# Interface mutations in a nanobody designed against PchC

The starting design is a 122-residue nanobody (VHH) that sits across helices and a loop of PchC, the editing thioesterase of pyochelin biosynthesis in Pseudomonas aeruginosa. All structures here are computational predictions, and all outcomes are calculated from their interfaces rather than measured.

Target sequence: MSAAWVRPFRLTPMPRLRLACFPHAGGSASFFRSWSERLPPDIDLLALQYPGREDRFNEAPATRLEDLADGAALALRDFADAPLALFGHSLGAALAYETALRLESAGAPLRHLFVSAHPAPHRQRGGALHRGDEAALLEDVRRQGGASELLEDADLRALFLPILRADYQAIETYRRAQPIALGG

Starting design: QVQLQESGGGLVQAGGSLRLSCAASGSISNIYGRGWYRQAPGKEREFVATIIGGGLTNYADSVKGRFTISRDNAKNTVYLQMNSLKPEDTAVYYCAVIKLEDVVYGKYKFYWGQGTQVTVSS

The predicted pose of the binder on its target:
Amino acid sequence: MSAAWVRPFRLTPMPRLRLACFPHAGGSASFFRSWSERLPPDIDLLALQYPGREDRFNEAPATRLEDLADGAALALRDFADAPLALFGHSLGAALAYETALRLESAGAPLRHLFVSAHPAPHRQRGGALHRGDEAALLEDVRRQGGASELLEDADLRALFLPILRADYQAIETYRRAQPIALGG
Amino acid sequence: QVQLQESGGGLVQAGGSLRLSCAASGSISNIYGRGWYRQAPGKEREFVATIIGGGLTNYADSVKGRFTISRDNAKNTVYLQMNSLKPEDTAVYYCAVIKLEDVVYGKYKFYWGQGTQVTVSS
């Protein structure tokens, strides 16, 4: 189960850096596959695979961001034998932050944390899009840059909307009262 | 290849009920989800109800509260219980299976049944 959390699209013996990437809401590890073509060859590329995505299709998706962070941190400890950086956008940014906190507490070296297009973790939006109108949910995904072929095809969208709602529940119910300074 | 066999369609009076079944056979590994879609005369195919591998369901607004999707994984069968049927539910109902065809690139493929006619008379 823990080994299923990480998809190593590039893993070398002596990398300068391992970059672990966290998908956006509704996304899956395969989103990052093509990044290997654009990264220097001495940078490893790891992607997180959340429950309910792609090859984890038989697992229920998580609805709590803390559960996602727990699983990701446990799995990523196995890759901390080289310099480790985390990347995340939107939901992935909050998740990367919470994962970084857990890794730091476990004594794992973290070189960098790259987060984009998301409020500071303690100011997470308290919305209810995950329970709301499909059109509003999809428009918010597009605004945050998360639109994909899976959500634009009406037949496929019907299958992935529950995953998207679970991701939004996780981020919309996530609260951190006070920021914690990170090492690195 | 996946082979799909629908059953349970027919003619029913408005307000009545039907239960559709769809058994899957053949190459049934890596099934991400199952569902029911329908096509009324002169209209495009539309989503009715889906269930994915983790058990999450989704319903079209027009059928919520009236239709229930369920599955029996041991029999590789998906069901659609249709209650409080209305004339606008008249359509050919298609069973669908969605497989993850390419894990590397995240590609999904639909497999469709032949369809079963549901006709709701007023």
């Amino acid at each position: 189960m823990s080994a299923a959390w990480v998809r190593p699209f590039r893993l070398t013996p002596m990398p300068r850096l391992r970059l672990a990437c966290f998908p956006h809401a509704g996304g899956s590890a395969s989103f990052f596959r093509s990044w290997s073509e654009r990264l220097p060859p001495d940078i490893d590329l790891l992607a997180l695979q959340y429950p309910g995505r792609e090859d984890r299709f038989n697992e229920a998706p998580a609805t709590r961001l803390e559960d996602l962070a727990d699983g990701a941190a446990l799995a990523l400890r196995d890759f901390a034998d080289a310099p480790l950086a985390l990347f995340g956008h939107s939901l992935g940014a909050a998740l990367a932050y919470e994962t970084a906190l857990r890794l730091e507490s476990a004594g794992a070296p973290l070189r960098h944390l790259f987060v984009s297009a998301h409020p500071a973790p303690h100011r997470q939006r308290g919305g209810a899009l995950h329970r709301g109108d499909e059109a509003a949910l999809l428009e918010d995904v597009r605004r945050q840059g998360g639109a994909s072929e899976l959500l634009e095809d009406a037949d496929l969208r019907a299958l992935f909307l529950p995953i998207l709602r679970a991701d939004y529940q996780a981020i919309e119910t996530y609260r951190r009262a006070q920021p914690i300074a990170l090492g690195g | 290849q996946v082979q799909l066999q629908e059953s349970g369609g027919g003619l029913v009076q408005a307000g009545g009920s039907l239960r559709l079944s769809c058994a899957a056979s053949g190459s049934i590994s890596n099934i991400y989800g199952r569902g029911w879609y329908r096509q009324a005369p002169g209209k495009e195919r539309e989503f009715v109800a889906t269930i994915i591998g983790g058990g999450l369901t989704n319903y079209a607004d027009s059928v919520k509260g009236r239709f229930t999707i369920s599955r029996d994984n041991a029999k590789n069968t998906v069901y659609l219980q249709m209650n409080s049927l209305k004339p606008e539910d008249t359509a050919v109902y298609y069973c669908a299976v969605i497989k993850l065809e390419d894990v590397v690139y995240g590609k999904y493929k639909f497999y469709w049944g032949q369809g079963t006619q549901v006709t709701v008379s007023s």

Numbering is sequential along each chain, not by an antibody scheme; residues belong to the binder unless marked as the target's. Framework residues Tyr37 and Arg45 engage target Asp155, while Thr50 and Asn58 of CDR2 hydrogen-bond to the backbone of target Ala158. Tyr32, Ile52, Ile98 and Tyr108 cover a hydrophobic patch that includes target Phe57, Leu159 and Phe160, and CDR3 reaches target Arg33.

## Variant 1

Mutating glycine 54 to asparagine and phenylalanine 110 to leucine is predicted to be beneficial. Asn54 keeps the backbone hydrogen bond with target Phe57, adds one to the backbone of target Glu59, and rests against target Glu59 and Ala60. Leu110 preserves the contacts with target Asp155 and Leu156. The added loop contacts plausibly outweigh a hydrogen bond lost by Tyr32, although neither mutation is tested alone. This becomes the working design.

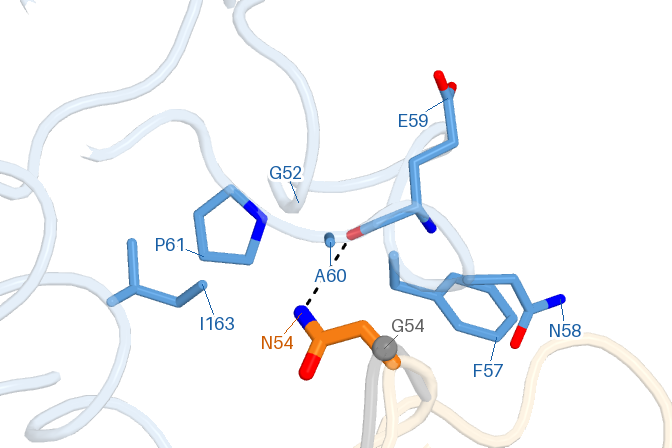
Glycine 54 to asparagine beside target Phe57, Glu59 and Ala60, with the old residue gray, the new orange and the target blue. Only one of the repeated predictions is pictured each time, with dashes for its possible hydrogen bonds; the discussion ignores those that don't recur across predictions.

## Variant 2

Changing tyrosine 32 to valine and tyrosine 105 to aspartate is predicted to be neutral. Val32 retains target Phe57 but loses target Leu159 and Phe160, and Asp105 only grazes target Arg33, forming no salt bridge. Ile52 picks up target Phe160, perhaps compensating. Neither tyrosine appears essential, but the working design stays unchanged.

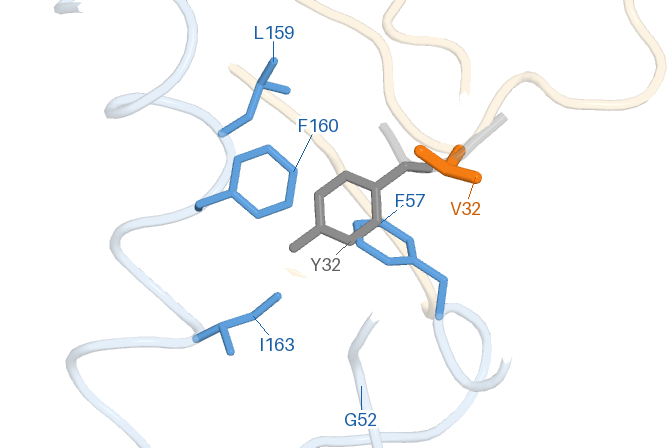
Tyrosine 32 to valine, near target Phe57, Leu159 and Phe160.

## Variant 3

With tyrosine 32 to arginine and asparagine 54 to tyrosine, the nanobody is far less likely to bind, by the model. No reliable complex emerges, so the new contacts are unknown. A charge beside the hydrophobic patch, or a ring where Asn54 bonds to target Glu59, could be responsible.

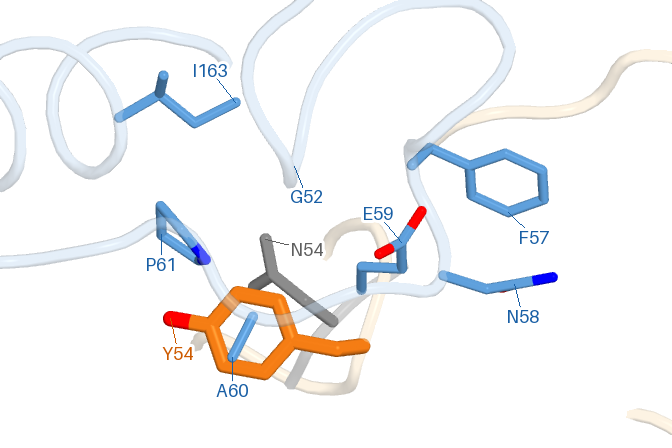
Asparagine 54 to tyrosine, beside target Phe57, Glu59 and Ala60.

## Variant 4

Mutating threonine 50 to leucine, glycine 106 to leucine and tyrosine 108 to methionine is expected to hurt greatly. The binder cannot be placed with confidence. Leucine lacks the hydroxyl that probably links Thr50 to target Ala158, and methionine removes the ring lying against target Leu150 and Phe160, but these explanations are conjecture.

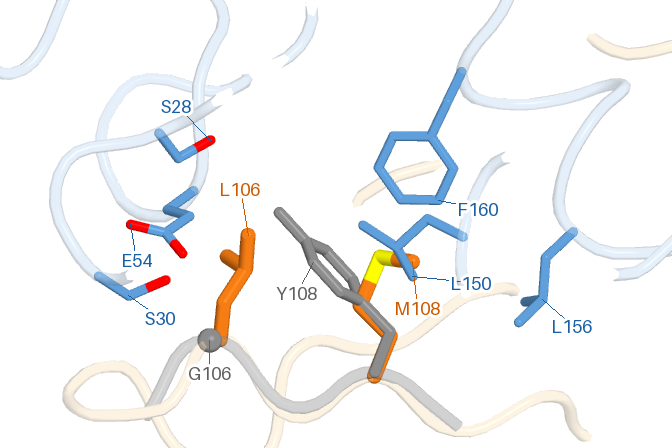
Tyrosine 108 to methionine and glycine 106 to leucine, overlaid on the earlier pose near target Ser30, Glu54 and Phe160.

## Variant 5

The combination of glycine 53 to alanine and isoleucine 98 to leucine is predicted to bind more tightly. The new methyl group meets target Phe57 and Asn58, which glycine hardly reaches, while Leu98 keeps target Leu156, Leu159 and Phe160. Asn30 and Leu100 also close on target Phe57, and Val104 gains a backbone hydrogen bond to target Arg33. Fuller packing may offset the lost bond between Asn54 and target Phe57. Both mutations are carried forward.

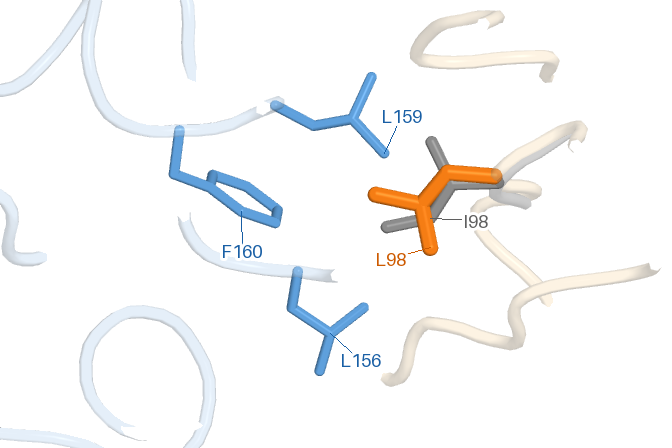
Isoleucine 98 to leucine, against target Leu156, Leu159 and Phe160.

## Variant 6

Changing arginine 34 to tyrosine and leucine 110 to tyrosine is predicted to be strongly deleterious. Beforehand, Arg34 skims target Leu159 and Leu110 contacts target Leu156; afterwards, the binding geometry is uncertain. Since position 110 accommodates phenylalanine in the starting design, a ring there seems an insufficient explanation.

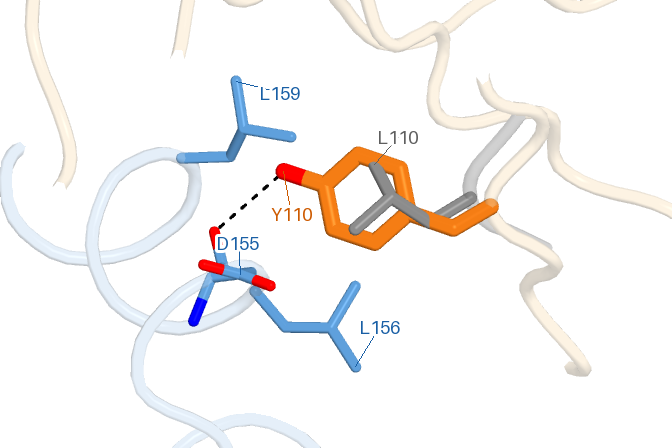
Leucine 110 to tyrosine, near target Asp155 and Leu156.

## Variant 7

Mutating glycine 33 to valine and leucine 56 to phenylalanine makes binding much less likely, by the model. No dependable arrangement is found. Gly33 lies close to target Leu159 and Leu56 sits against target Pro61 and Pro162, so either larger side chain might crowd the interface.

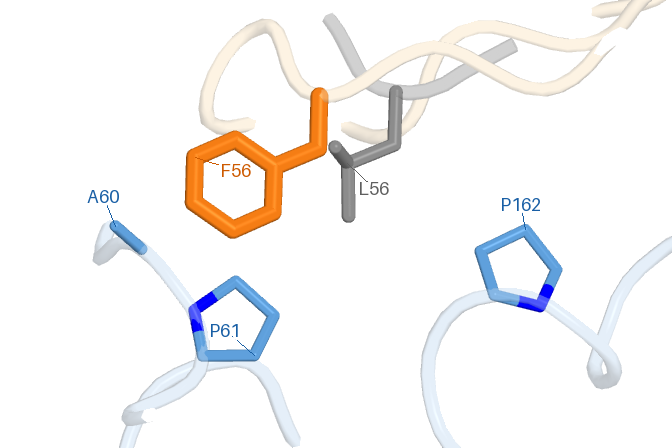
Leucine 56 to phenylalanine, beside target Pro61 and Pro162.

## Variant 8

On changing tyrosine 32 to arginine, glycine 33 to aspartate and tyrosine 108 to threonine, the modelled interface deteriorates sharply. Arg32 lies against target Phe57 and Phe160, and Asp33 against target Leu159, probably an unfavorable setting for charges. The short Thr108 loses the hydrogen bond to target Glu54 and most contact with target Leu150 and Phe160. Thr50 also releases target Ala158.

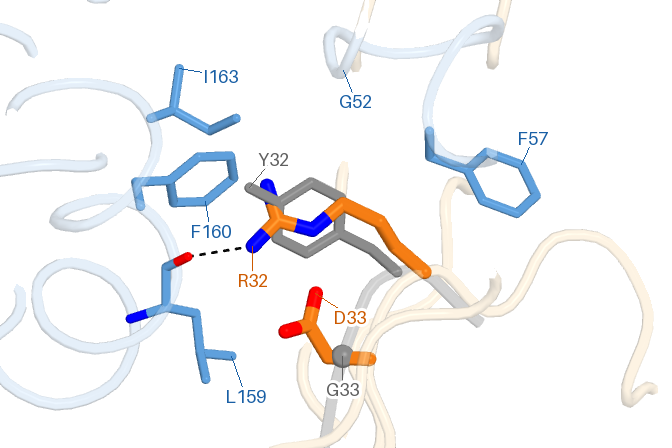
Tyrosine 32 to arginine and glycine 33 to aspartate, near target Phe57, Leu159 and Phe160.

## Variant 9

Reverting alanine 53 to glycine while mutating valine 104 to aspartate is expected to make little difference. Asp104 forms a salt bridge with target Arg7 in place of the bond to target Arg33. Packing around target Phe57 thins, although Asn54 regains its backbone bond there. Gains and losses may cancel, and neither mutation is kept.

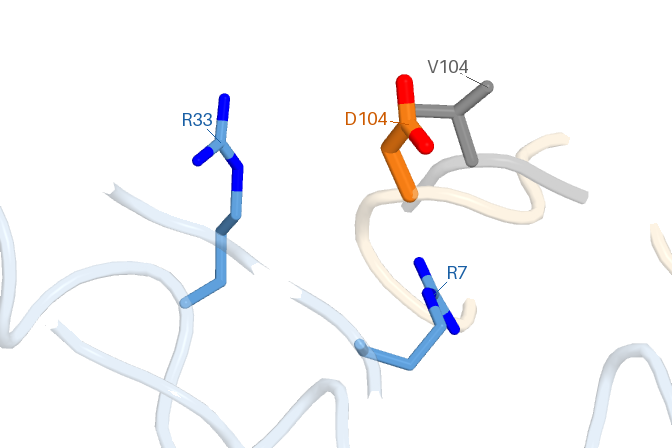
Valine 104 to aspartate, with target Arg7 and Arg33.

## Variant 10

With tyrosine 32 to alanine, isoleucine 52 to leucine and valine 104 to aspartate, the modelled interface improves. Ala32 keeps only target Phe57, and Leu52 still contacts target Leu159 and Ile163. Asp104 retains the backbone bond to target Arg33, while Val103 gains one to target Arg7. An acid may suit these arginines, but with several contacts lost, the gain is not fully explained. All three mutations enter the working design.

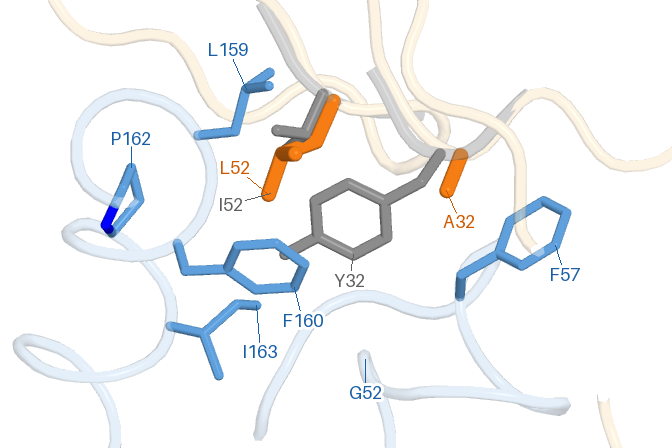
Tyrosine 32 to alanine and isoleucine 52 to leucine, near target Phe57, Leu159 and Ile163.

## Variant 11

The pairing of alanine 53 to phenylalanine with tyrosine 108 to tryptophan is predicted to bind more weakly. Phe53 adds contact with target Asn58, but Leu100 leaves target Phe57. Trp108 covers target Leu150 and Phe160 without bonding to the backbone of target Glu54, suggesting that extra bulk does not replace tyrosine's hydroxyl.

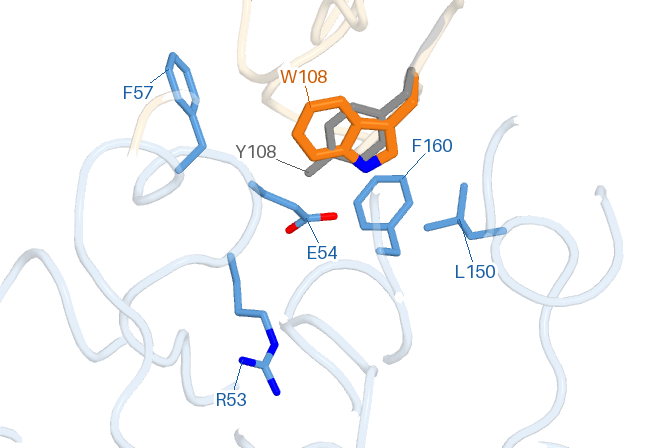
Tyrosine 108 to tryptophan, among target Glu54, Leu150 and Phe160.

## Variant 12

Mutating threonine 50 to isoleucine and leucine 98 to asparagine is expected to hurt. Ile50 keeps its packing but loses the hydrogen bond to target Ala158. Asn98 gives up target Phe160 and sets a polar amide against target Leu159. Either mismatch could outweigh the salt bridge that Asp104 gains with target Arg7.

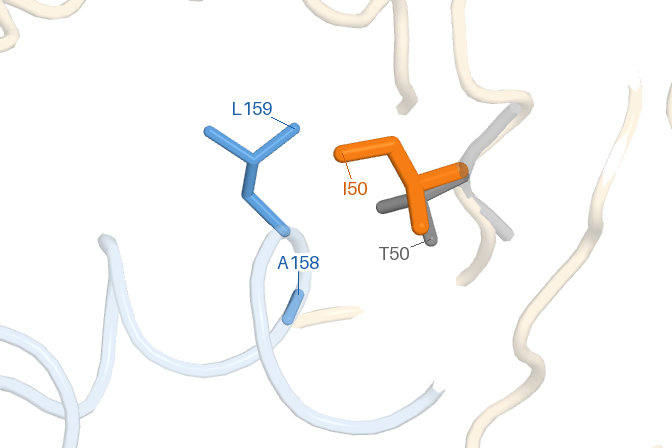
Threonine 50 to isoleucine, beside target Ala158 and Leu159.

## Variant 13

Together, leucine 52 to isoleucine, asparagine 54 to aspartate and asparagine 58 to histidine are predicted to be highly deleterious. Asp54 loses the bond to target Glu59, whose charge may repel it. His58 shifts from target Pro162 to target Leu161, and both hydrogen bonds to target Ala158 vanish. Ile52 scarcely reaches target Leu159, but it packs well in earlier designs, making the other mutations likelier causes.

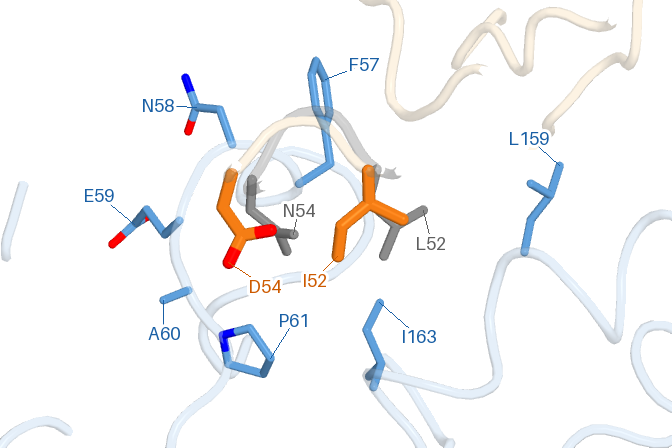
Asparagine 54 to aspartate and leucine 52 to isoleucine, near target Glu59, Ala60 and Leu159.

## Variant 14

Changing glycine 106 to valine and tyrosine 108 to phenylalanine leaves the nanobody less likely to bind, by the model. Phe108 preserves the hydrophobic contacts but lacks the hydrogen bond to target Glu54. Val106 presses on that same glutamate and may displace CDR3, since Leu100, Val103 and Tyr105 all lose contacts.

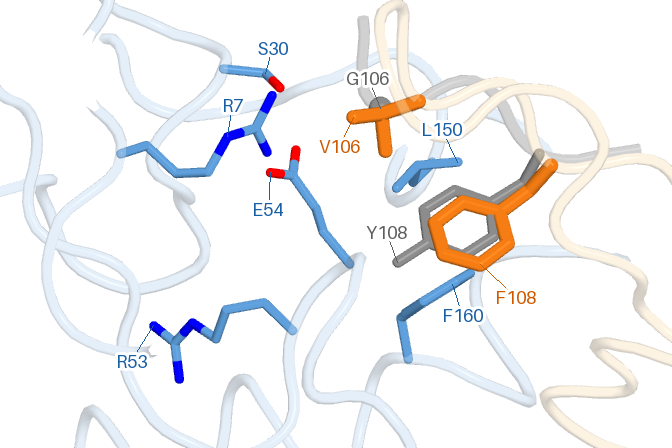
Tyrosine 108 to phenylalanine and glycine 106 to valine, around target Glu54, Leu150 and Phe160.

## Variant 15

Mutating alanine 32 to methionine, glycine 33 to phenylalanine and leucine 56 to phenylalanine is expected to hurt severely. The prediction settles on no trustworthy placement. All three add bulk where the earlier residues face target Phe57, Leu159 and Pro162, so crowding is plausible but unconfirmed.

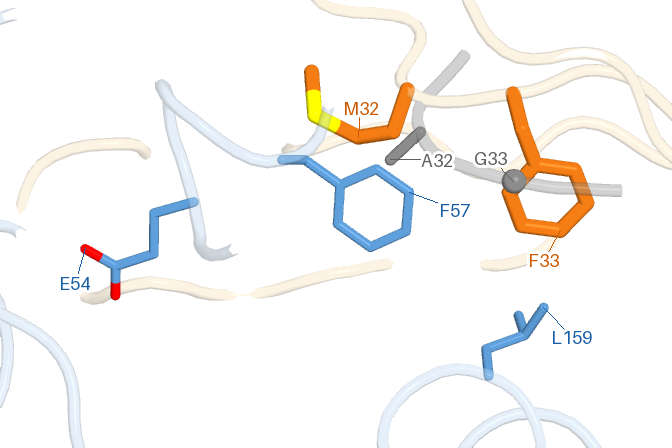
Alanine 32 to methionine and glycine 33 to phenylalanine, near target Phe57 and Leu159.

## Variant 16

With glycine 33 to asparagine and aspartate 104 to tyrosine, the modelled interface deteriorates. Asn33 hydrogen-bonds to the backbone of target Leu159, but Leu52 loses that residue and Thr50 loses target Ala158, as though the added side chain pushes CDR2 away. Tyr104 leans on target Arg33 without the former backbone bond. Neither mutation is retained.

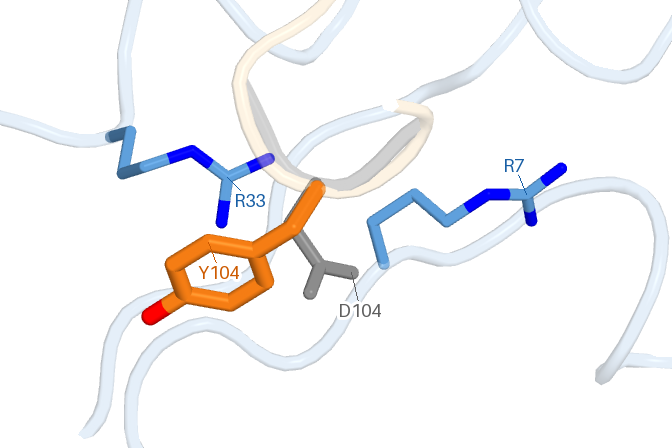
Aspartate 104 to tyrosine, with target Arg7 and Arg33.

## The final design and what the target favors

Variant 10 is the best design overall and is predicted to bind much more tightly than the start, with a confidently modelled interface. It carries Ala32, Leu52, Ala53, Asn54, Leu98, Asp104 and Leu110.

Final design: QVQLQESGGGLVQAGGSLRLSCAASGSISNIAGRGWYRQAPGKEREFVATILANGLTNYADSVKGRFTISRDNAKNTVYLQMNSLKPEDTAVYYCAVLKLEDVDYGKYKLYWGQGTQVTVSS

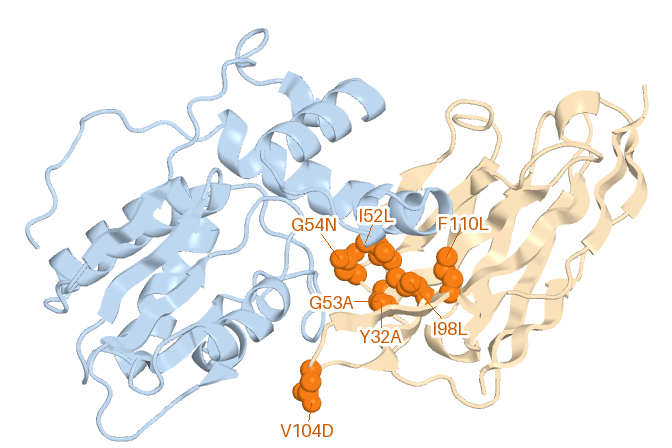
The final complex, with the target pale blue, the binder pale orange and side chains that differ from the start as orange spheres.

Because mutations are always combined, preferences at single positions are inferences. The predictions favor aliphatic side chains at 52, 98 and 110 over the hydrophobic residues from target Leu156 to Ile163, leucine at 56 against the prolines, and alanine at 32 and 53 beside target Phe57. Around this core they favor uncharged hydrogen-bond donors to the target backbone: Thr50 and Asn58 to target Ala158, Asn54 to target Glu59, and Tyr108 to target Glu54. Tyr37 and Arg45, never varied, hold target Asp155, and aspartate is accommodated at 104 near the target's arginines.

The predictions disfavor designs that replace Gly33, put charged or polar groups against the hydrophobic patch, introduce aromatic rings at 53, 54 or 56, or remove the donors at 50, 54, 58 and 108.